Fitting a nanobody to a MarR family transcriptional regulator

A surface that mixes hydrocarbon with charge poses two problems: a binder must cover the nonpolar groups closely, and it must offer partners to the charged groups it removes from water. Here such a surface belongs to a MarR family winged helix-turn-helix transcriptional regulator, and the binder is a nanobody.

Target sequence: MLHTLAHKGPMRLTTLKASEQITQPAITQLVSRLEREGLVERQPDPEDGRAVLVRVTPAGAQIVRTRYEDRVRRFSQLIEALTPEERRTIGVALPASARMAALMDTER

Starting nanobody: QVQLQESGGGLVQPGGSLRLSCAASGDISGIIVSGWYRQSPGKQRELVATITDDGATHHVYSVKGRFTISRENAKNAWYLQMNSLKPEDTGVYYCHAMFRGGRNSWGQGTQVTVSS

A model of the two together, with the target as the first chain:
């Protein structure tokens, strides 16, 4: 969730629910927990005052950035232990593998 | 291990000001977010303000324009300047540090009481 908000900007709760493929009670509980932790905030939608937007805070963005950097660093360290031929083959896949790891941490 | 110590709390009249300080010691090298939370009687602990290691700040709407978070890197300290205090600002204020990887550390809290 944080990764999605950091990259796509503020989103309505209904859009987040669809993006995360979870139930209404689950997304409401998740947003409430992250808001209490200071990682997201709710705001009124300026274009529709009845709607609520969820956005990442600077703290939430910092968590996403540092988790991604750490994951890339760990994968780069593993690649340095490979043979030149192994390294070439994995290098083609490295960006996708790092992105998969980031997506897995976001679901936690 | 990290230790966080608050100071600057007390009793103040409505409209008054206080400045809270948080001193961090020990293994502080992984702190990516510094902040202040508060807990009013009968309520859950709530965010007040944060500042990231690169200086970006966030204040909740109820304190925006009245409170200002700041950080002094040379002293491993951060502050909450609280102006135009209201009775609803009464509570225990906790300093907070978030580390790379998402671990949190908390101070023991300092009482702020706004009453005539």
């Amino acid at each position: 969730m944080l990764h999605t908000l950091a990259h796509k900007g503020p989103m309505r709760l209904t859009t987040l629910k669809a993006s995360e493929q979870i139930t209404q009670p689950a997304i409401t509980q998740l947003v409430s927990r992250l808001e209490r932790e200071g990682l997201v905030e709710r705001q009124p939608d300026p274009e529709d005052g009845r709607a609520v937007l969820v956005r990442v805070t600077p703290a939430g963005a910092q968590i996403v950035r540092t988790r991604y950097e750490d994951r890339v660093r760990r994968f780069s360290q593993l690649i340095e232990a490979l043979t030149p031929e192994e390294r070439r083959t994995i290098g083609v896949a490295l960006p996708a593998s790092a992105r998969m790891a980031a997506l897995m941490d976001t679901e936690r | 291990q990290v230790q966080l110590q608050e100071s600057g709390g007390g009793l103040v009249q409505p409209g008054g000001s206080l400045r809270l300080s948080c001193a961090a010691s020990g293994d502080i090298s992984g702190i990516i977010v510094s902040g202040w939370y508060r807990q009013s009687p009968g309520k859950q602990r709530e965010l007040v303000a944060t500042i990231t290691d690169d200086g970006a700040t966030h204040h909740v709407y109820s304190v925006k324009g009245r409170f200002t978070i700041s950080r002094e890197n040379a002293k491993n300290a951060w502050y909450l300047q609280m102006n135009s205090l209201k009775p609803e600002d009464t509570g225990v204020y906790y300093c907070h540090a978030m580390f790379r990887g998402g671990r949190n550390s908390w101070g023991q809290g300092t009482q702020v009481t706004v009453s005539s």

All structures and outcomes are computed by a predictive model, not measured. Numbering is sequential along each chain and follows no antibody scheme.

Initially, nanobody Ile32 and Val33 in the CDR1 loop cover a target helix bearing Ala59, Gln62, Ile63 and Thr66. In CDR2, Thr52, Ala56 and His58 gather around target Pro58. In CDR3, Met98 meets target Leu39 and Ile63, while Arg100 pairs with target Glu69 and Asp70. Every swap is in the nanobody, and each mutant is compared with its parent sequence, the best design so far.

1. Under Asp53→Asn/Gly102→Tyr/Arg103→Val, predicted binding is essentially unaffected. Asn53 preserves the hydrogen bond to target Gln62, and position 103 has no lasting contact either way. Tyr102 rests on target Ile63, which glycine only grazed, but Ile32 leaves that residue, so gain and loss may cancel. The parent sequence stays.

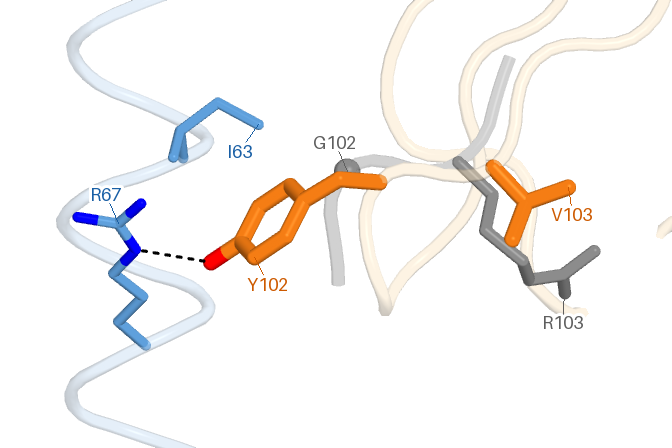
Gly102→Tyr and Arg103→Val, with old side chains gray, new ones orange, and target Ile63 and Arg67 blue. Here and below, any dashes link polar atoms that lie close in one sampled model; the discussion ignores those that don't recur across predictions.

2. Thr50→Lys/Gly102→Lys is a predicted regression from the parent sequence. The original residues skim target Ala59 and Ile63, respectively. Long cationic side chains may suit these nonpolar neighbors poorly, but the mutant cannot be placed reliably, so no contacts confirm this.

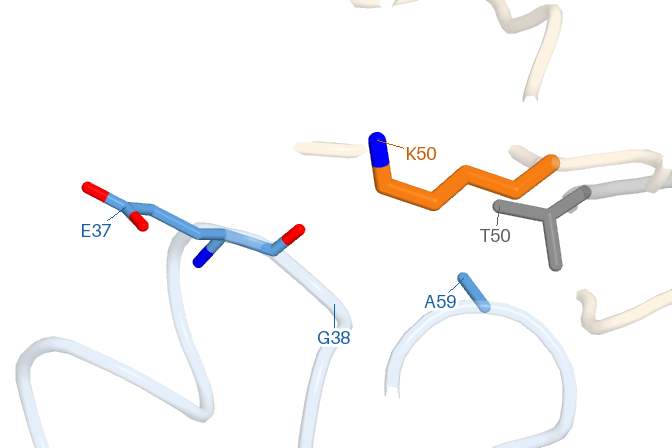
Thr50→Lys beside target Glu37, Gly38 and Ala59.

3. With Thr57→Tyr/Gly102→Glu, the nanobody's modelled hold tightens. Position 57 still only brushes target Pro58. Glu102 lies against target Ile63, which Ile32 relinquishes, and forms a salt bridge with target Arg67. Glutamate offers both a hydrocarbon stem and a charged tip, a plausible source of the gain, although neither swap is tested alone. Both are carried forward.

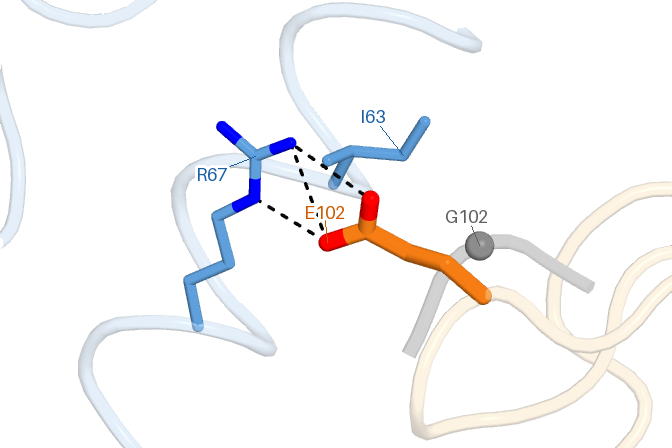
Gly102→Glu beside target Ile63 and Arg67.

4. The model says Asp54→Arg/Tyr57→Thr/Arg100→Tyr weakens the interface. Tyr100 leans on target Thr66 but forfeits the salt bridges to target Glu69 and Asp70. Arg54 brings positive charge near target Arg65, while position 57 remains marginal. Either electrostatic change could be responsible, and the mutant is dropped.

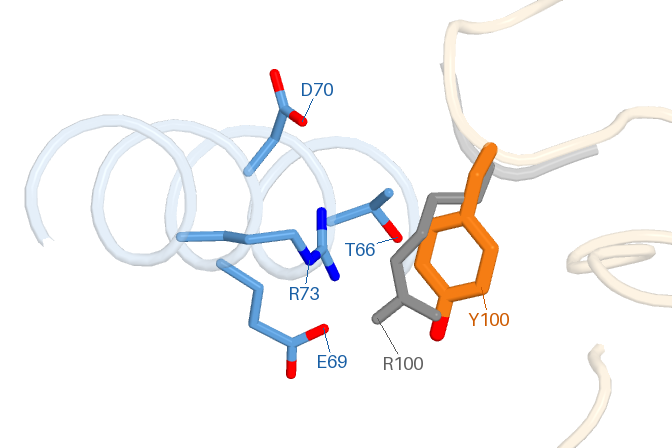
Arg100→Tyr among target Thr66, Glu69, Asp70 and Arg73.

5. Under Tyr57→Phe/Arg100→Tyr/Gly101→Arg, predicted binding is worse. Positions 57 and 101 hardly engage the target before or after. Tyr100 now hydrogen-bonds to target Asp70 and Arg73, and arginine's like-charge approach to the latter disappears. These neutral bonds apparently do not repay the lost salt bridges, and the parent sequence stands.

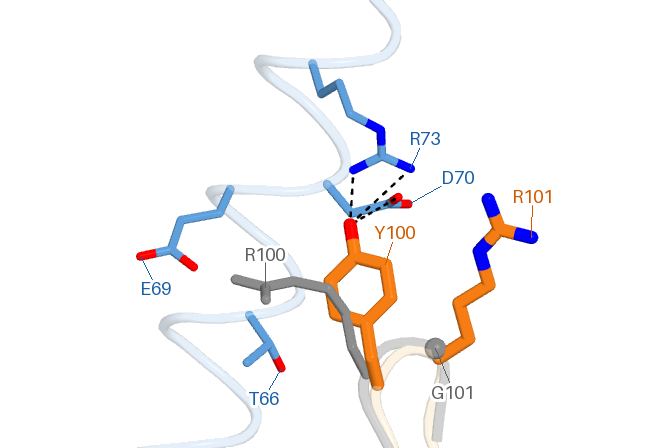
Arg100→Tyr and Gly101→Arg near target Thr66, Glu69, Asp70 and Arg73.

6. Asp53→Asn/Asn104→Arg is a computed improvement and becomes the parent sequence. Position 53 loses its hydrogen bond to target Gln62, but Arg104 reaches target Glu37, where asparagine had no stable contact. A long, positive side chain suits an acidic neighbor, which may outweigh the loss, though the two effects are not separated.

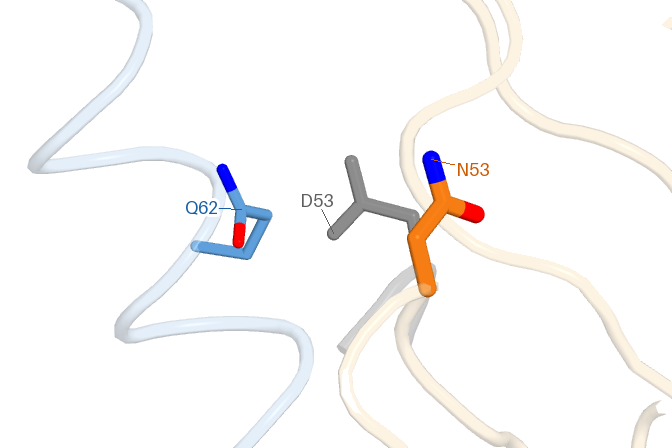
Asp53→Asn beside target Gln62.

7. With Thr50→Tyr/Tyr57→Gln/Arg104→Tyr, the predicted hold loosens greatly. In the parent sequence, Thr50 sits against target Ala59 and Arg104 against target Glu37. Tyrosine may crowd the first site, and it removes the charge at the second, but without a dependable structure the cause is uncertain.

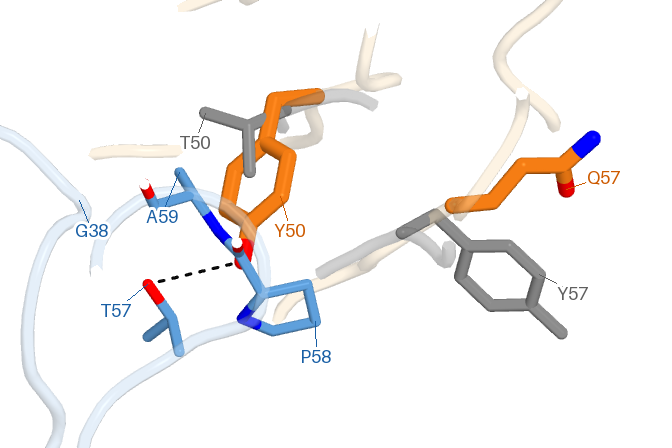
Thr50→Tyr and Tyr57→Gln near target Gly38, Thr57, Pro58 and Ala59.

8. The model says Ala56→Leu/Gly101→Ser leaves the interface about as strong as before. Leucine covers target Pro58, as alanine already does. Ser101 gives up a glancing contact with target Asp70, and Glu102 slips off target Ile63. The extra hydrocarbon brings no evident benefit, and the mutant is not retained.

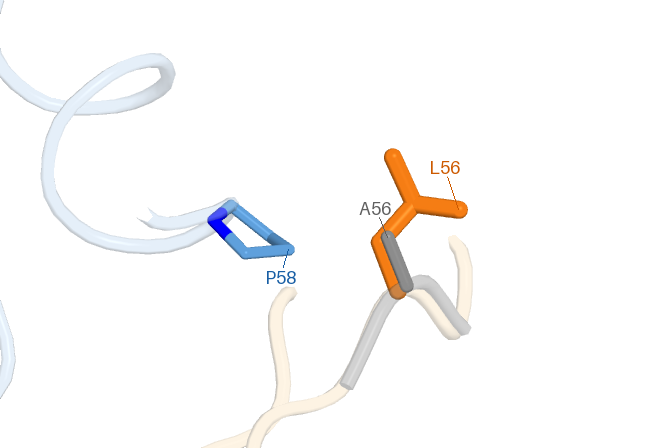
Ala56→Leu beside target Pro58.

9. Under Val33→Ile/Thr52→Tyr/Tyr57→Asp, expected binding is far worse. In the parent sequence, Val33 fits against target Ala59 and Gln62, and Thr52 against target Pro58 and Gln62. Enlarging both could disturb a close fit, but the model finds no trustworthy arrangement to show it.

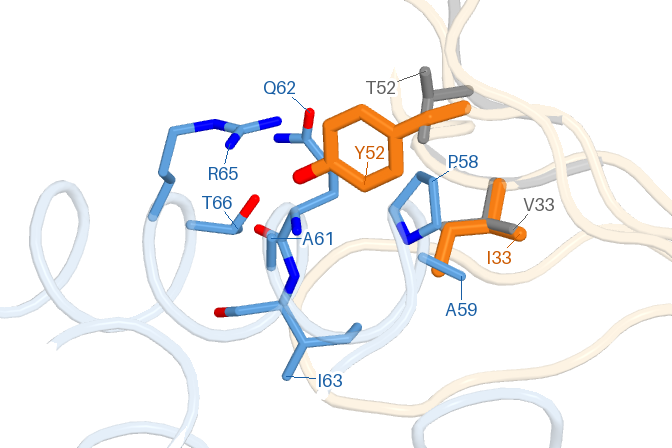
Thr52→Tyr and Val33→Ile, overlaid on the parent's pose, near target Pro58, Ala59 and Gln62.

10. Ile32→Leu/Thr52→Glu/Tyr57→Phe is a large predicted regression. Leucine alters the branching of a side chain resting on target Gln62 and Thr66, and glutamate introduces charge where Thr52 meets target Pro58. Either might be costly, though this mutant's placement is too uncertain to tell.

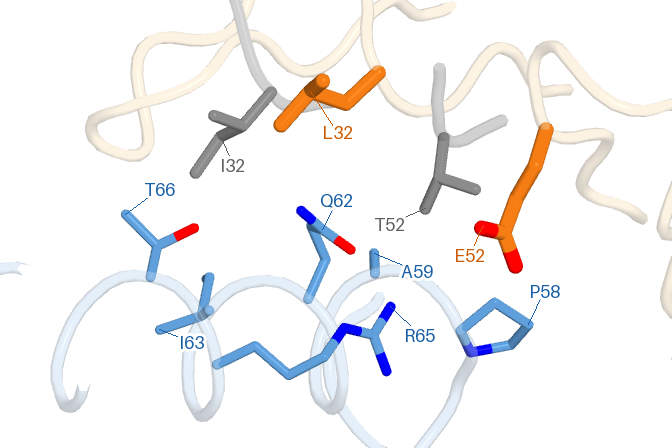
Ile32→Leu and Thr52→Glu near target Pro58, Gln62 and Thr66.

11. With His58→Gln/Met98→Val/Arg104→Trp, the computed hold loosens sharply. Gln58 still touches target Thr57 but lacks histidine's hydrogen bond to target Glu41. Val98 scarcely reaches target Ile63, and Trp104 leaves target Glu37. Nanobody Ile32, Leu47 and Arg100 also lose packing, so the damage is widespread and cannot be assigned to one swap.

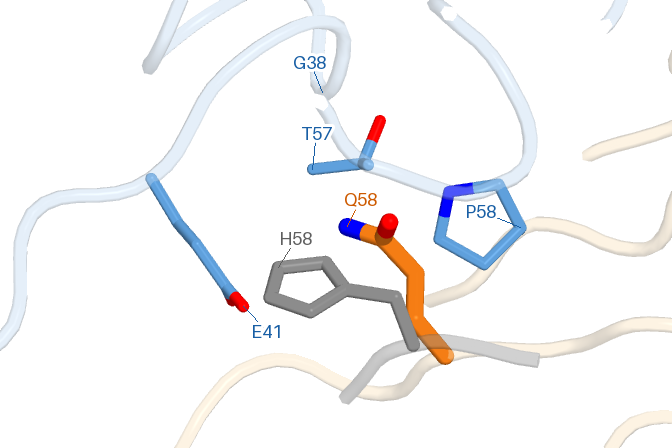
His58→Gln beside target Gly38, Glu41, Thr57 and Pro58.

12. The model says Thr52→Arg/Tyr57→Asn/Gly101→Pro weakens the interface. Arg52 keeps threonine's contacts and adds a hydrogen bond to the backbone of target Pro58, but it also approaches target Arg65. Repulsion may outweigh the new bond. Positions 57 and 101 remain peripheral, although proline could also constrain CDR3.

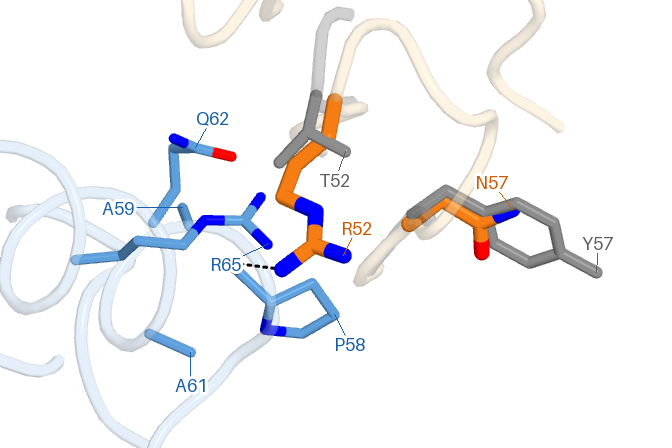
Thr52→Arg and Tyr57→Asn near target Pro58, Gln62 and Arg65.

13. Under Tyr57→Trp/Arg100→Gly/Arg104→Lys, predicted binding is worse. Lys104 forms a salt bridge with target Glu37, Met98 picks up target Leu39, and Trp57 stays marginal. However, Gly100 cannot pair with target Glu69 or Asp70, and Glu102 loses target Ile63 and Arg67. Arg100 may therefore help position its loop as well as supply charge.

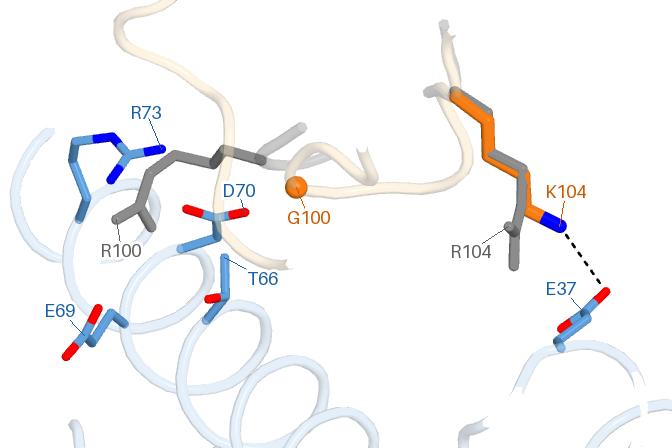
Arg100→Gly and Arg104→Lys near target Glu37, Thr66, Glu69 and Asp70.

14. Ala56→Asp/Tyr57→Thr/Glu102→Tyr is a steep computed regression. Tyr102 still covers target Ile63 but replaces the salt bridge to target Arg67 with packing and a hydrogen bond. Asp56 sets a charge against nonpolar target Pro58, and Arg100 loses its packing against target Asp70. Together these changes seem to outweigh a new salt bridge from Asp54 to target Arg65. Mutant 6 remains the parent sequence.

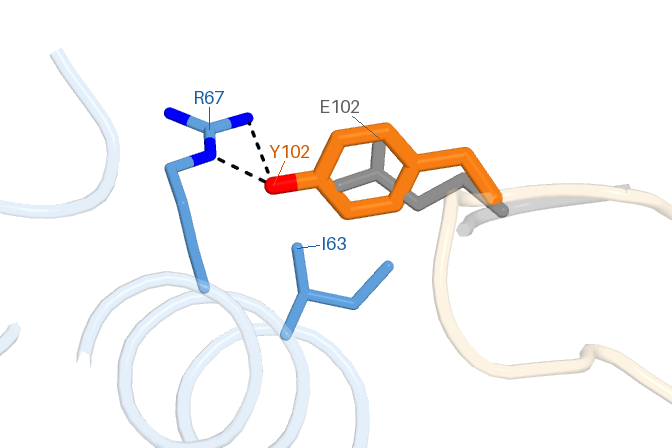
Glu102→Tyr beside target Ile63 and Arg67.

15. With Ser34→Gly/Met98→Ile/Gly101→Ser, the predicted hold tightens, and all three swaps are carried forward. Their own contacts do not explain why: Gly34 and Ser101 have no persistent partner, and Ile98 only grazes target Leu39 and Ile63, where methionine pressed on the latter. Elsewhere, Tyr37 gains a hydrogen bond to the backbone of target Arg36, and Arg100 loses packing against target Asp70. The nanobody may have settled slightly differently.

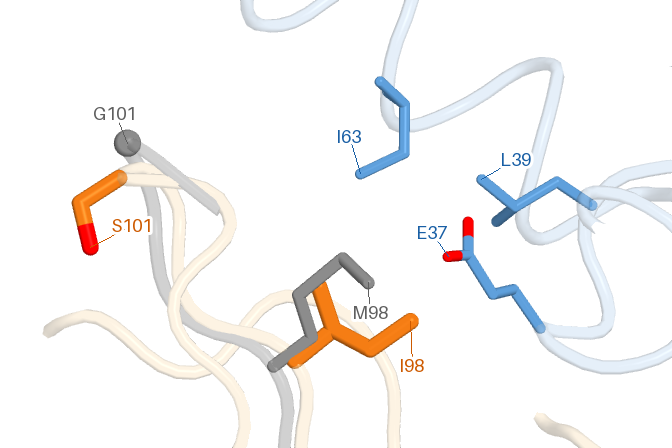
Met98→Ile and Gly101→Ser near target Glu37, Leu39 and Ile63.

16. The model says Ile32→Tyr/Tyr57→Leu/Arg104→Asn greatly weakens the interface. Tyrosine may be too bulky for the place Ile32 occupies on target Gln62 and Thr66. Asparagine is probably too short to reproduce arginine's hydrogen bond to the backbone of target Glu37. Both ideas are conjecture, because no reliable complex emerges.

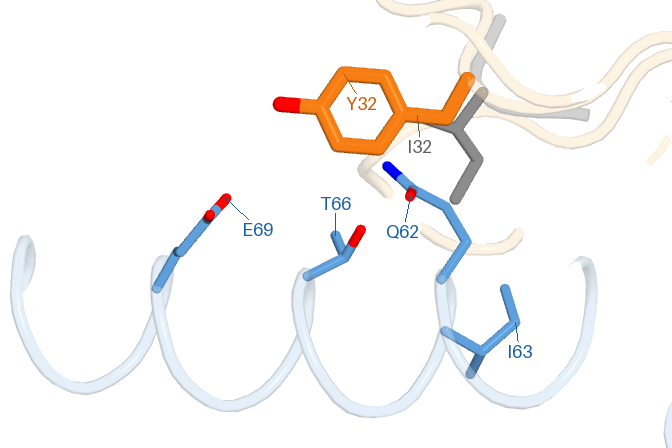
Ile32→Tyr beside target Gln62, Ile63, Thr66 and Glu69.

17. Under Ala56→Asp/Tyr57→Thr/Glu102→Tyr, now applied to mutant 15, predicted binding is worse. As in mutant 14, Asp56 lies on target Pro58, and Tyr102 covers target Ile63 and Arg67 without a salt bridge, this time also without the hydrogen bond. The set is disfavored in both backgrounds, but its swaps remain unseparated.

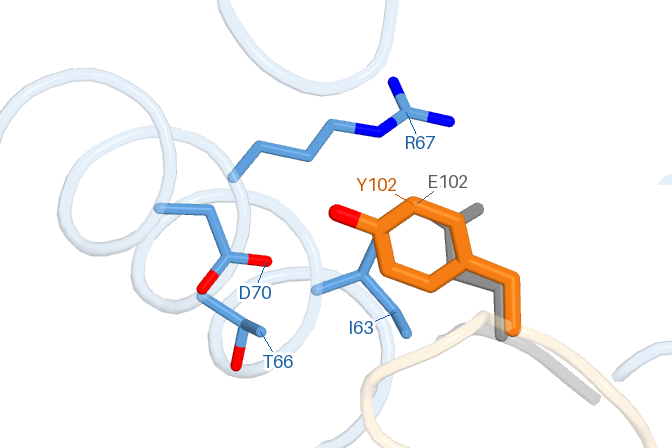
Glu102→Tyr near target Ile63, Thr66, Arg67 and Asp70.

The best design overall is mutant 15, which carries Ser34→Gly/Asp53→Asn/Thr57→Tyr/Met98→Ile/Gly101→Ser/Gly102→Glu/Asn104→Arg. It is predicted to bind far better than the starting nanobody, with moderate confidence in the modelled interface.

Final sequence: QVQLQESGGGLVQPGGSLRLSCAASGDISGIIVGGWYRQSPGKQRELVATITNDGAYHHVYSVKGRFTISRENAKNAWYLQMNSLKPEDTGVYYCHAIFRSERRSWGQGTQVTVSS

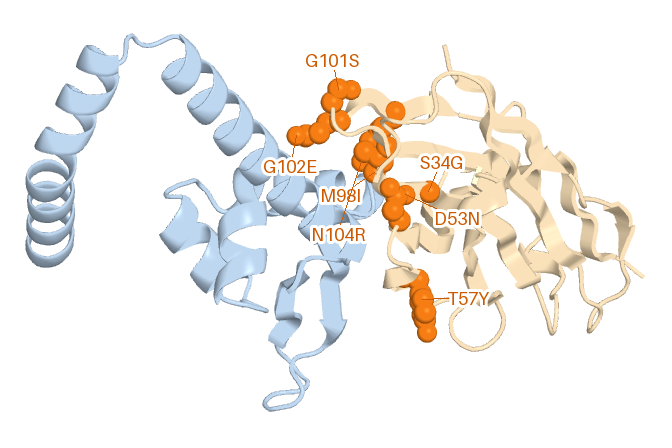
The final complex, with the target pale blue, the nanobody pale orange, and side chains that differ from the start as orange spheres.

Against this target, the predictions favor compact, uncharged side chains at the center of the interface. Nanobody Ile32, Val33, Thr50, Thr52 and Ala56 cover target Pro58, Ala59, Gln62 and Thr66. Alongside them, His58 meets target Glu41 and Thr57, framework Leu47 rests on target Gly38, and framework Tyr37 hydrogen-bonds to the backbone of target Arg36 and Glu37.

In CDR3, they favor complementary charges with enough reach: Arg100 for target Asp70, Glu102 for target Arg67, and Arg104 for target Glu37. Nanobody positions 57 and 101 make little contact, and their preferences remain unresolved.

The predictions disfavor mutants with bulky or charged replacements at nanobody positions 50 and 52, a reshaped side chain at 32, an acid at 56, positive charge near target Arg65, or missing CDR3 charges. Because the swaps come in groups, each of these preferences is an inference from combined changes.